# Building a Two-Helix Binder for an SLH Domain

## The starting design

Our target is an SLH domain-containing protein from Firmicutes bacterium CAG:137, possibly one domain of a longer chain. SLH domains commonly help anchor proteins to the bacterial cell surface.

Target sequence: MTGTTFCPDEAVTREQAATFLYRYVTEYLGLTPEQSGDLSGYSDSARISAYAREAVAWAVSESFLEGYGDGTLRPRANLTRAQMAKFLTILAQDF

Starting binder: SSSIRKQLRRLRKALIKIKEYGELIKDKEDEDEDEDFIYSAYRIILSALAAAYEKLEKEANDD

Structure prediction before any mutation:
């Protein structure tokens, strides 16, 4: 049975996806983000890479990136198939 | 209902924009090594977006 899963060797992390979206919106679409989120409520916010912190904060404030029920963001985890599908829907919207 | 055709139009517009943005990122790659993380993500995201479009297009045509 042929699956539709991503190759494990070429995965995108949650913080990478947020950063791509943020730069696409700000650099290509030319929009200015009006919101940023407070990340101090997530127990693993210190694990967010420096390059991604601004983008993750923005994505959380917009609800483009949602935390888990245990109070974590898991910024370095790879997107699951379901999370990628949601991300593509967000990416395809009109900003 | 008609939402499939609307989603196809949105995905097609996004594919065009993402391909164009990827060329801009590629042109800047030699100037900023931090862009390598984003270009790697771009290739995967573009591939996933194209696959989603093809799948949805096939579903729309099966009706």
């Amino acid at each position: 049975m042929t699956g539709t899963t991503f190759c494990p060797d070429e995965a995108v992390t949650r913080e990478q996806a947020a950063t791509f979206l943020y730069r696409y919106v700000t650099e290509y679409l030319g929009l200015t983000p009006e919101q940023s989120g407070d990340l101090s409520g997530y127990s693993d916010s210190a694990r967010i890479s420096a390059y991604a912190r601004e983008a993750v904060a923005w994505a959380v404030s917009e609800s483009f990136l949602e935390g888990y029920g245990d109070g974590t963001l898991r910024p370095r985890a790879n997107l699951t198939r379901a999370q990628m599908a949601k991300f593509l829907t967000i990416l395809a919207q009109d900003f | 209902s008609s939402s499939i055709r609307k989603q196809l139009r949105r995905l097609r517009k996004a594919l065009i924009k993402i391909k164009e943005y990827g060329e801009l990122i590629k042109d800047k790659e030699d100037e900023d090594e931090d862009e390598d993380f984003i270009y790697s993500a771009y290739r995967i995201i573009l591939s996933a977006l194209a696959a989603a479009y093809e799948k949805l297009e096939k579903e729309a045509n099966d009706d």

Structures and binding outcomes alike are computed, the outcomes from predicted interface scores, and nothing here has been measured.

The binder is a small protein that lays two helices against the target. In helix 1, Ile18 sits among target Phe20, Tyr24 and Leu91, while Tyr21 lies along the same target helix and hydrogen-bonds target Glu27. Nearby, Glu20 hydrogen-bonds target Tyr28, Lys17 rests on target Tyr24 and Tyr28, and Ala14 meets target Ala92.

In helix 2, Ile38 and Tyr42 touch target Phe20, and Ile45 sits between target Phe20 and Phe87. Ile44 covers a target loop at Glu10, Ala11 and Val12. Ala48 and Leu49 reach target Leu88. It is a largely greasy interface with a polar rim.

Each candidate is compared with the incumbent, meaning the best design so far. As each set of mutations comes up, try guessing its fate.

## Leu11Phe, Ala14Tyr, Tyr42Trp and Ala48Tyr

The combination of Leu11Phe, Ala14Tyr, Tyr42Trp and Ala48Tyr is expected to weaken binding by a large margin, so the incumbent stays. In the incumbent, Ala14 lies on target Ala92, Ala48 on target Met84 and Leu88, and Tyr42 on target Phe20, with Leu11 at the edge. The model finds no dependable placement for the candidate, so its new contacts can't be read. A likely reason is size: every mutation adds bulk to a surface that already fits closely.

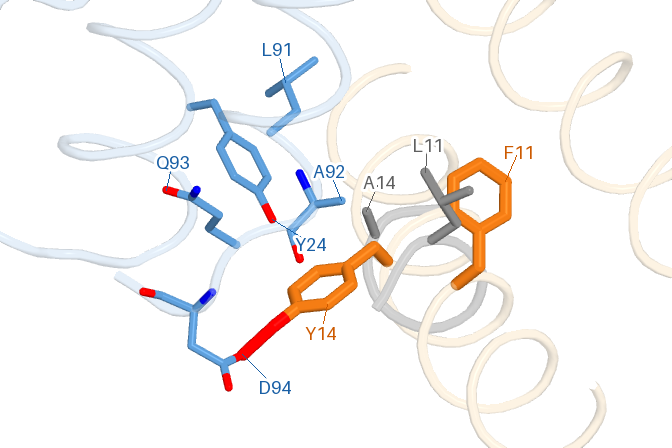
Close-up of Ala14Tyr and Leu11Phe near target Tyr24, Leu91, Ala92, Gln93 and Asp94, with old side chains gray, new ones orange and target residues blue. Here and below, any dashes link polar atoms that lie close in one sampled model; the description keeps to bonds found in a majority of the models.

## Glu20Asn and Ile44Glu

It is binding to the target that is assessed for the Glu20Asn and Ile44Glu variant; by prediction, it binds less strongly than the incumbent, which we keep. In helix 1, Asn20 still touches target Tyr28 but loses the hydrogen bond that Glu20 makes. In helix 2, Glu44 keeps target Glu10 and Val12 but gives up Ala11. The swap probably hurts by placing a negative charge beside target Glu10, where a greasy side chain had been.

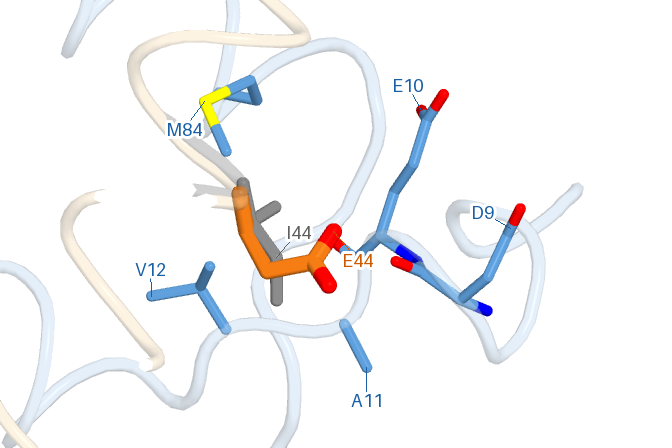
Close-up of Ile44Glu near target Asp9, Glu10, Ala11, Val12 and Met84.

## Ala41Leu and Leu49Met

It would seem that Ala41Leu with Leu49Met leaves predicted affinity for the target much lower, and the incumbent holds. Both positions are in helix 2. Leu41 gains real contact with target Val12, Gln16 and Phe20, where Ala41 only grazes the first two. Met49 trades target Leu88 for Leu91. Meanwhile, Ile38 loses target Thr19 and Phe20, and Ile44 loses Ala11. Perhaps the larger side chain at 41 gains its contacts at its neighbors' expense.

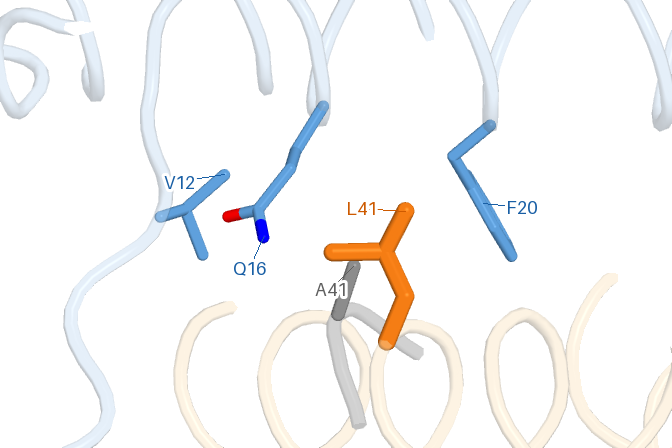
Close-up of Ala41Leu near target Val12, Gln16 and Phe20.

## Arg10Tyr, Ala14Phe, Ile44Val and Ile45Val

The variant Arg10Tyr, Ala14Phe, Ile44Val and Ile45Val is annotated as strongly affinity-lowering, again a prediction, and it is set aside. Phe14 looks productive: it reaches target Tyr24, Leu88, Leu91 and Ala92. But the whole binder shifts. Val44 keeps only target Val12, and Val45 swaps Phe87 for Met84 while holding Phe20. Tyr21 loses its hydrogen bond to target Glu27, and Ala48 loses Leu88. Tyr10 stays marginal beside Ala92. The bulk of Phe14 may be what pushes the helix out of register, though the mutations came together.

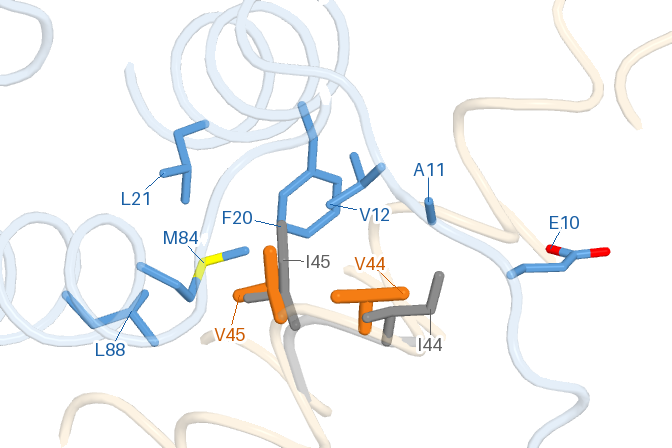
Close-up of Ile44Val and Ile45Val near target Glu10, Ala11, Val12, Phe20, Leu21, Met84 and Leu88.

## Arg10Phe and Ile38Phe

Swapping in Arg10Phe and Ile38Phe will, on the model's estimate, leave the binder a much weaker binder of the target. The incumbent carries on. Its Ile38, early in helix 2, rests on target Thr19 and Phe20, while Arg10 in helix 1 only brushes Ala92. With both changed to phenylalanine, the predicted complex is too uncertain to interpret. One plausible reason is that a bulky ring at 38 fits poorly against this part of the target.

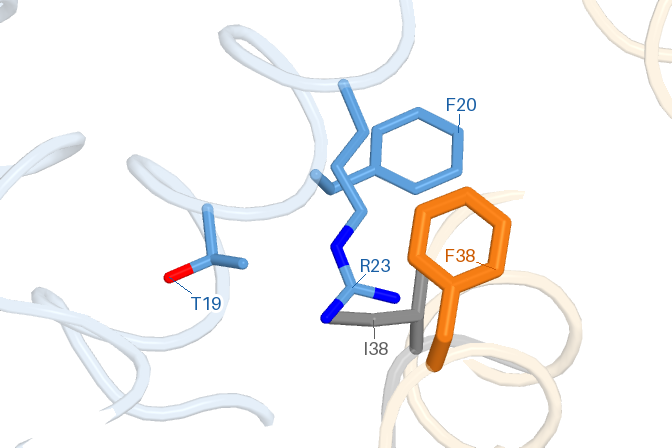
Close-up of Ile38Phe near target Thr19, Phe20 and Arg23.

## Glu20Pro and Ile45Val

Glu20Pro with Ile45Val is expected to weaken binding severely, and we return to the incumbent. There, Glu20 hydrogen-bonds target Tyr28 from helix 1, and Ile45 fills space between target Phe20 and Phe87 from helix 2. In the candidate, neither new side chain can be placed with confidence. Proline cannot make that side-chain hydrogen bond and often disturbs a helix, so it is a reasonable suspect. Still, the smaller Val45 came along with it.

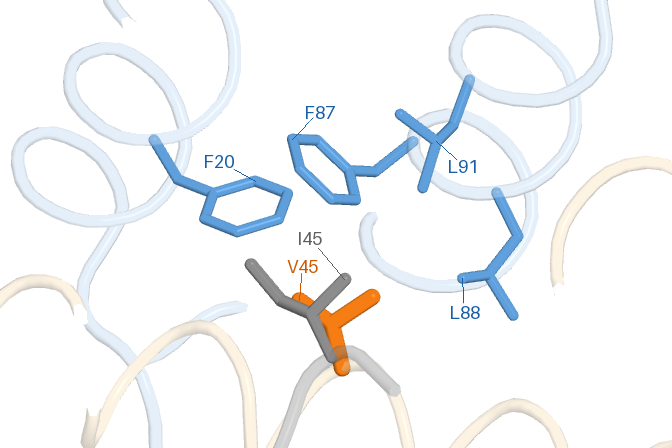
Close-up of Ile45Val near target Phe20, Phe87, Leu88 and Leu91.

## Leu11Asn, Tyr42Glu, Ala48Ser and Leu49Lys

Here binding is assessed for the Leu11Asn, Tyr42Glu, Ala48Ser and Leu49Lys variant, which is predicted to bind far less strongly than the incumbent. Nothing carries forward. The old side chains meet greasy target surface: Tyr42 at Phe20, Ala48 at Met84 and Leu88, Leu49 at Leu88, and Leu11 lightly at Ala92. The new ones are all polar or charged, and the model no longer commits to a bound arrangement. Loss of greasy contact is the probable cause.

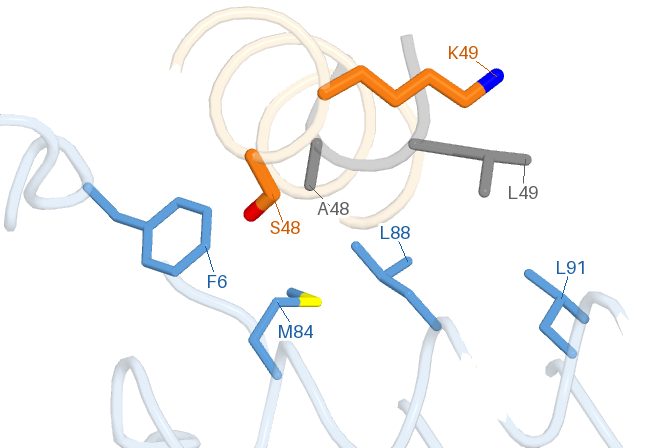
Close-up of Ala48Ser and Leu49Lys near target Phe6, Met84, Leu88 and Leu91, with the variant laid onto the earlier design's pose.

## Tyr21Phe and Ile45Ala

It would seem that Tyr21Phe plus Ile45Ala leaves predicted affinity for the target far lower, so the incumbent survives. This one can be read clearly. Phe21 keeps its place against target Phe20, Arg23, Tyr24 and Tyr28, but without a hydroxyl it loses the hydrogen bond to Glu27. Ala45 keeps Phe20 and loses Phe87. New touches from Phe37 to target Thr19 and from Ala41 to Phe20 apparently don't compensate. The lost hydrogen bond and the lost bulk may both matter.

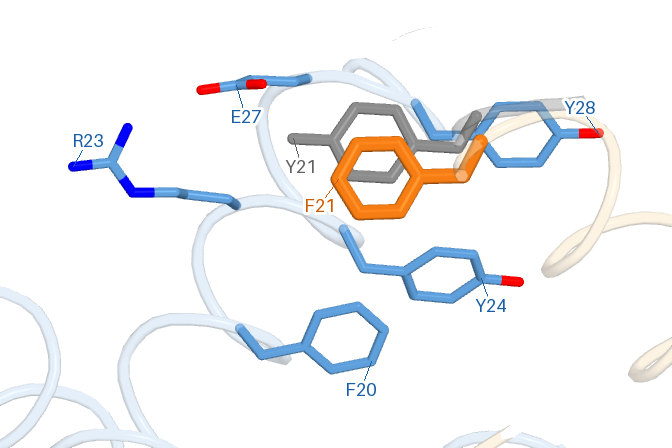
Close-up of Tyr21Phe near target Phe20, Arg23, Tyr24, Glu27 and Tyr28.

## Leu24Ile and Ile38Tyr

The variant Leu24Ile with Ile38Tyr is annotated as affinity-lowering by the prediction, plainly but not drastically. It is not adopted. In helix 1, Ile24 touches target Tyr28 more firmly than Leu24 does. In helix 2, Tyr38 leaves target Thr19 and Phe20 and only skims Arg23, although neighboring Phe37 picks up Thr19. The bigger, more polar tyrosine probably cannot settle where isoleucine sat.

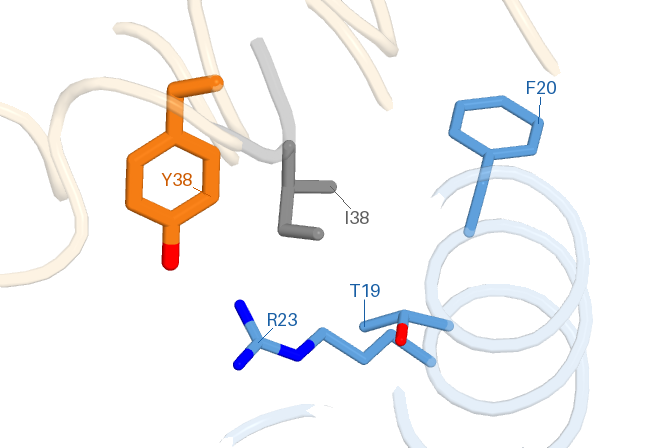
Close-up of Ile38Tyr near target Thr19, Phe20 and Arg23.

## Ala14Leu, Glu20Tyr, Tyr21Leu and Ile45Val

Swapping in Ala14Leu, Glu20Tyr, Tyr21Leu and Ile45Val will, according to the computation, leave the binder a far weaker binder of the target. The incumbent remains. Its Glu20 and Tyr21 supply hydrogen bonds to target Tyr28 and Glu27, and Tyr21 also covers Phe20, Arg23 and Tyr24. Ala14 meets Ala92, and Ile45 meets Phe20 and Phe87. No trustworthy pose emerges for the replacements. Leu21 cannot hydrogen-bond through its side chain, which may contribute, but the mutations can't be separated.

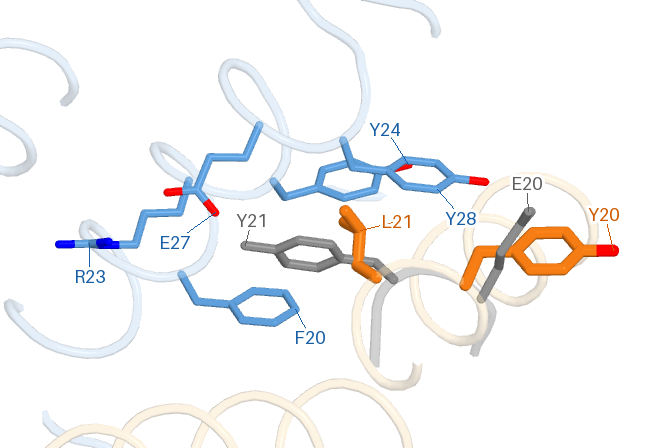
Close-up of Tyr21Leu and Glu20Tyr near target Phe20, Arg23, Tyr24, Glu27 and Tyr28, with the variant laid onto the earlier design's pose.

## Ile18Tyr, Tyr42Phe, Ile45Met and Ala52Ile

The set Ile18Tyr, Tyr42Phe, Ile45Met and Ala52Ile is expected to weaken binding greatly, leaving the incumbent in place. Ile18 is central to helix 1, touching target Phe20, Tyr24 and Leu91. Tyr42 and Ile45 in helix 2 also meet Phe20, the latter reaching Phe87 too, while Ala52 sits at the fringe near Leu88. The candidate's binding mode is unresolved. Most of these residues stay greasy, so loss of polarity is no explanation; the larger Tyr18 may simply not fit.

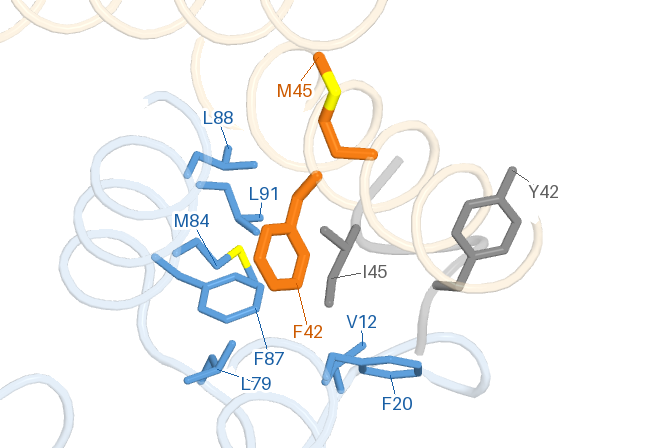
Close-up of Ile45Met and Tyr42Phe near target Val12, Phe20, Leu79, Met84, Phe87, Leu88 and Leu91.

## Leu11Met, Ile25Tyr, Ile44Leu and Leu49His

With Leu11Met, Ile25Tyr, Ile44Leu and Leu49His, binding to the target is again what is assessed, and the variant is predicted to bind much less strongly than the incumbent. We move on without it. Ile44 had covered target Glu10, Ala11 and Val12, and Leu49 had met Leu88. Leu11 and Ile25 were only peripheral, near Ala92 and Phe20. The new positions are not modelled reliably. Polar His49 against a leucine is one possible weakness, but the contacts cannot settle it.

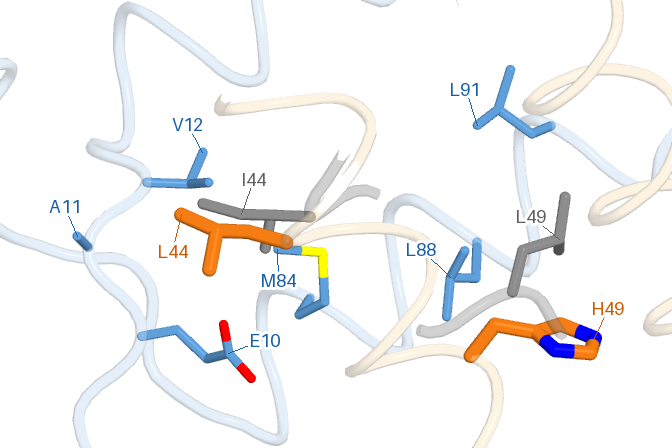
Close-up of Ile44Leu and Leu49His near target Glu10, Ala11, Val12, Met84, Leu88 and Leu91.

## Leu11Glu, Lys17Arg, Leu24Tyr and Phe37Tyr

It would seem that Leu11Glu, Lys17Arg, Leu24Tyr and Phe37Tyr together leave predicted affinity for the target much lower. The incumbent is unchanged. Of the original residues, Lys17 makes the firmest contact, on target Tyr24 and Tyr28. Leu11, Leu24 and Phe37 are lightly placed near Ala92, Tyr28 and Gln16. The candidate gives no clear picture of its interface. Lys17Arg preserves the positive charge, so a change of charge there cannot be the reason; a charged Glu11 beside Ala92 might be.

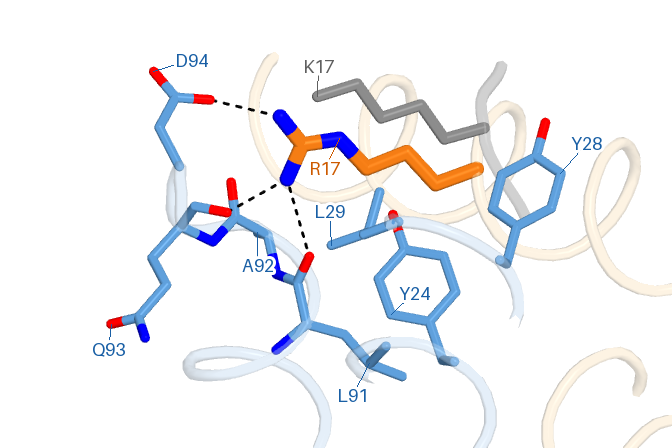
Close-up of Lys17Arg near target Tyr24, Tyr28, Leu29, Leu91, Ala92, Gln93 and Asp94.

## Ile18Met, Ile45Asp, Leu49Phe and Lys55Asn

The variant Ile18Met, Ile45Asp, Leu49Phe and Lys55Asn is annotated as strongly affinity-lowering, on prediction alone, and is dropped. Ile18 and Ile45 come from different helices yet share target Phe20, with Tyr24 and Leu91 on one side and Phe87 on the other. Leu49 meets Leu88, and Lys55 has no lasting contact. The model cannot say where the new side chains go. Asp45 is the likeliest problem, since it would bring a charge among aromatic side chains.

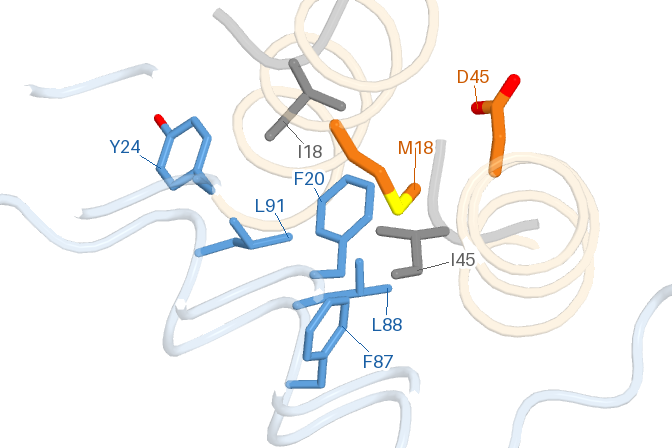
Close-up of Ile18Met and Ile45Asp near target Phe20, Tyr24, Phe87, Leu88 and Leu91.

## Glu35Tyr and Ser47Pro

Swapping in Glu35Tyr and Ser47Pro will, the model predicts, leave the binder a stronger binder of the target. This candidate becomes the incumbent, and both mutations carry forward. Glu35, at the start of helix 2, had no steady partner; Tyr35 hydrogen-bonds target Glu27. Position 47 touches nothing on the target before or after. Elsewhere, the backbone of Phe37 hydrogen-bonds target Gln16 and Ala41 gains Phe20, while Ala48 loses Met84. Replacing a negative charge near Glu27 with a neutral hydrogen-bonding side chain plausibly helps, though Pro47's share is unknown.

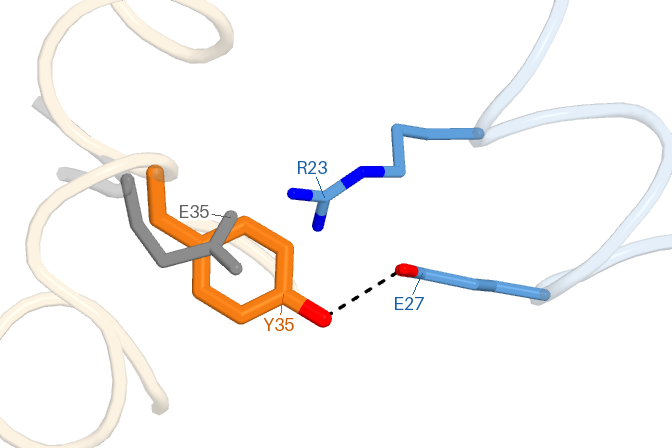
Close-up of Glu35Tyr near target Arg23 and Glu27.

## Ile18Thr, Tyr35Ala, Ala41Thr and Arg43Lys

Measured against the new incumbent, Ile18Thr, Tyr35Ala, Ala41Thr and Arg43Lys are together expected to weaken binding, and they are not kept. Thr18 holds target Phe20 but loses Tyr24 and Leu91. Ala35 loses the hydrogen bond to Glu27, and binder Asp32 now sits close to that same negative residue. Thr41 adds Val12 and Gln16, yet Ile45 exchanges Phe20 for Met84. Lys43 loses a faint touch on Glu10, and Phe37 its backbone hydrogen bond. Smaller side chains at 18 and 35 probably leave too little behind.

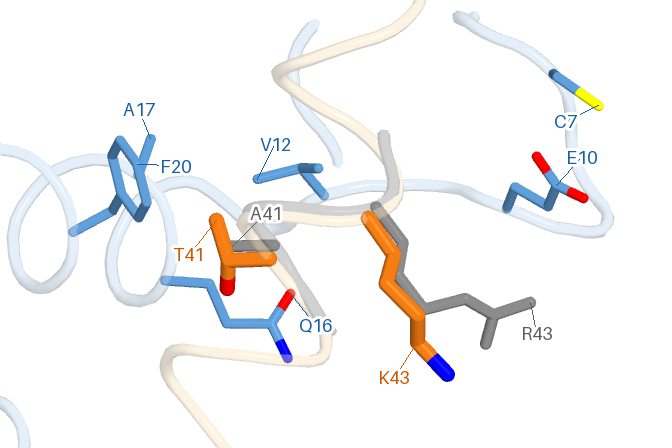
Close-up of Ala41Thr and Arg43Lys near target Cys7, Glu10, Val12, Gln16, Ala17 and Phe20.

## Glu20Asp, Tyr35Glu, Phe37Gln and Tyr42Arg

For the Glu20Asp, Tyr35Glu, Phe37Gln and Tyr42Arg variant, the binding assessed is predicted to be far less strong than the incumbent's, which stands. Yet many contacts persist. Asp20 still hydrogen-bonds target Tyr28, Glu35 forms a salt bridge with Arg23, and Gln37 keeps both Gln16 and Tyr51. The visible losses are at target Phe20, where Arg42 offers only slight contact and Ala41 lets go. Replacing an aromatic ring with a charged chain there may be costly, but the contacts don't fully explain so large a drop.

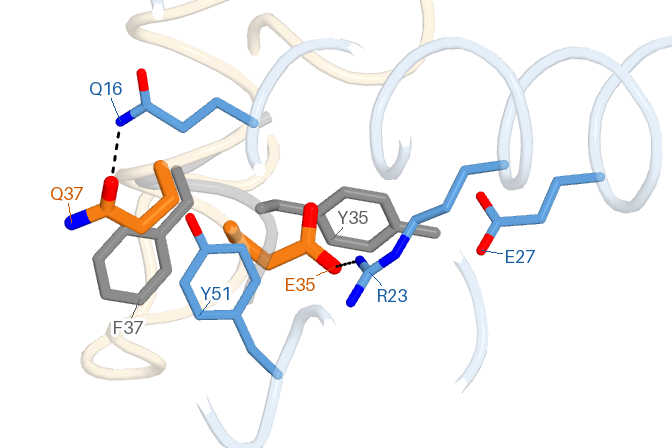
Close-up of Phe37Gln and Tyr35Glu near target Gln16, Arg23, Glu27 and Tyr51.

## Asp34Glu and Ile44Val

It would seem that Asp34Glu and Ile44Val leave predicted affinity for the target about where it was. With no clear gain, the incumbent is retained. Glu34 keeps the salt bridge to target Arg23 and the contact with Tyr51. Val44 still covers Glu10, Ala11 and Val12. Tyr35 adds a hydrogen bond to Arg23, and Ala48 regains Met84. Both mutations preserve the character of the side chain, acidic or greasy, which probably explains the small effect.

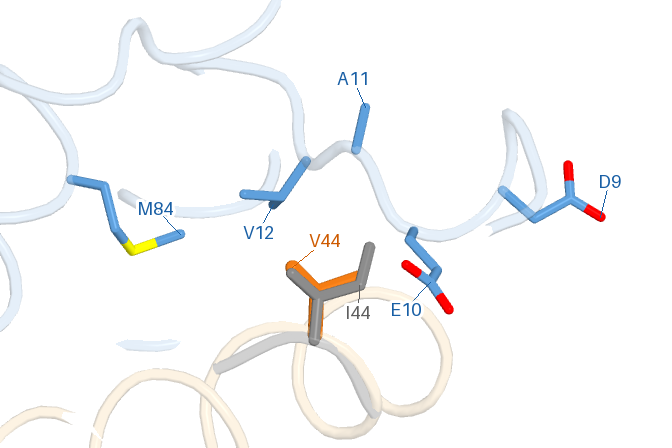
Close-up of Ile44Val near target Asp9, Glu10, Ala11, Val12 and Met84.

## Lys17His, Ile38Thr, Ile45Leu and Ala52Leu

The variant Lys17His, Ile38Thr, Ile45Leu and Ala52Leu is annotated as affinity-enhancing, once more by prediction, and all its mutations enter the incumbent. Leu45 keeps target Phe20 and Phe87 and adds Met84 and Leu91. Thr38 gives up Thr19 but stays on Phe20 and hydrogen-bonds Arg23. His17 still meets Tyr24 and Tyr28, and Leu52 remains peripheral near Leu88. Around them, Tyr21 gains Glu27, Ile25 gains Phe20 and Tyr35 gains Arg23, while Leu24 loses Tyr28. Broader greasy contact from Leu45 is a likely contributor, but no mutation is tested alone.

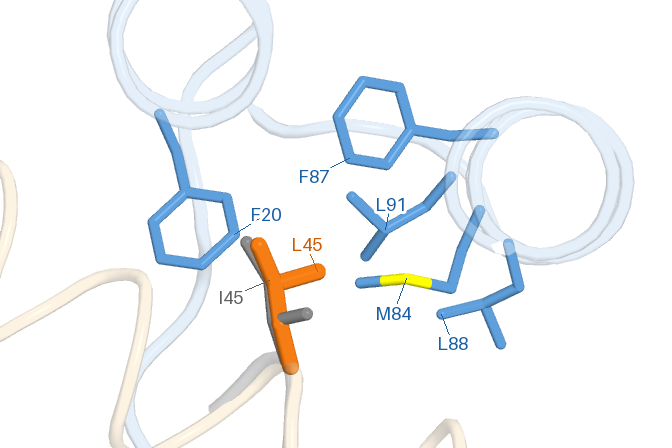
Close-up of Ile45Leu near target Phe20, Met84, Phe87, Leu88 and Leu91.

## The best design

That last candidate is the best overall, and it is predicted to bind far more strongly than the starting design.

Final binder: SSSIRKQLRRLRKALIHIKEYGELIKDKEDEDEDYDFTYSAYRILLPALAALYEKLEKEANDD

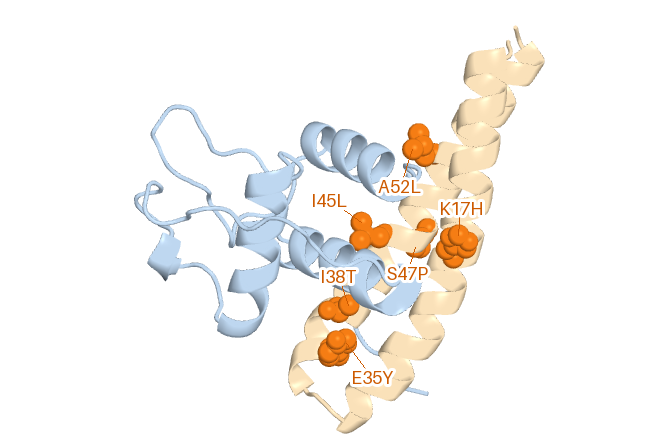
The whole final complex, with the target pale blue, the binder pale orange, and side chains that differ from the start shown as orange spheres.

## What this target wants from a binder

The predictions favor a greasy core around target Phe20, with polar contacts at its edge. Binder positions 18 and 45 carry much of that core. Isoleucine is the best choice seen at 18; leucine is favored at 45, where valine, alanine, methionine and aspartate all appear in weaker candidates. Position 42 favors tyrosine, and 49 favors leucine. Position 44 wants a greasy side chain for the Glu10 to Val12 loop: valine does about as well as isoleucine in one pairing, while glutamate appears in a weaker one.

At the rim, the predictions favor Tyr21 and Tyr35 near target Glu27, Glu20 by Tyr28, and an acidic residue at 34 for Arg23. Threonine at 38 can serve both Phe20 and Arg23, whereas phenylalanine and tyrosine there belong to losing sets. Histidine at 17 is compatible with the target's tyrosines.

Things to avoid are bulk at 14, charge at 42 or 45, and changes to the alanines at 41 and 48 merely to gain contact. These lessons stay tentative, because every candidate combined mutations. Perhaps the most useful one is that added contacts do not guarantee a better prediction: Leu41 and Phe14 both reached more of the target, in candidates that fared much worse.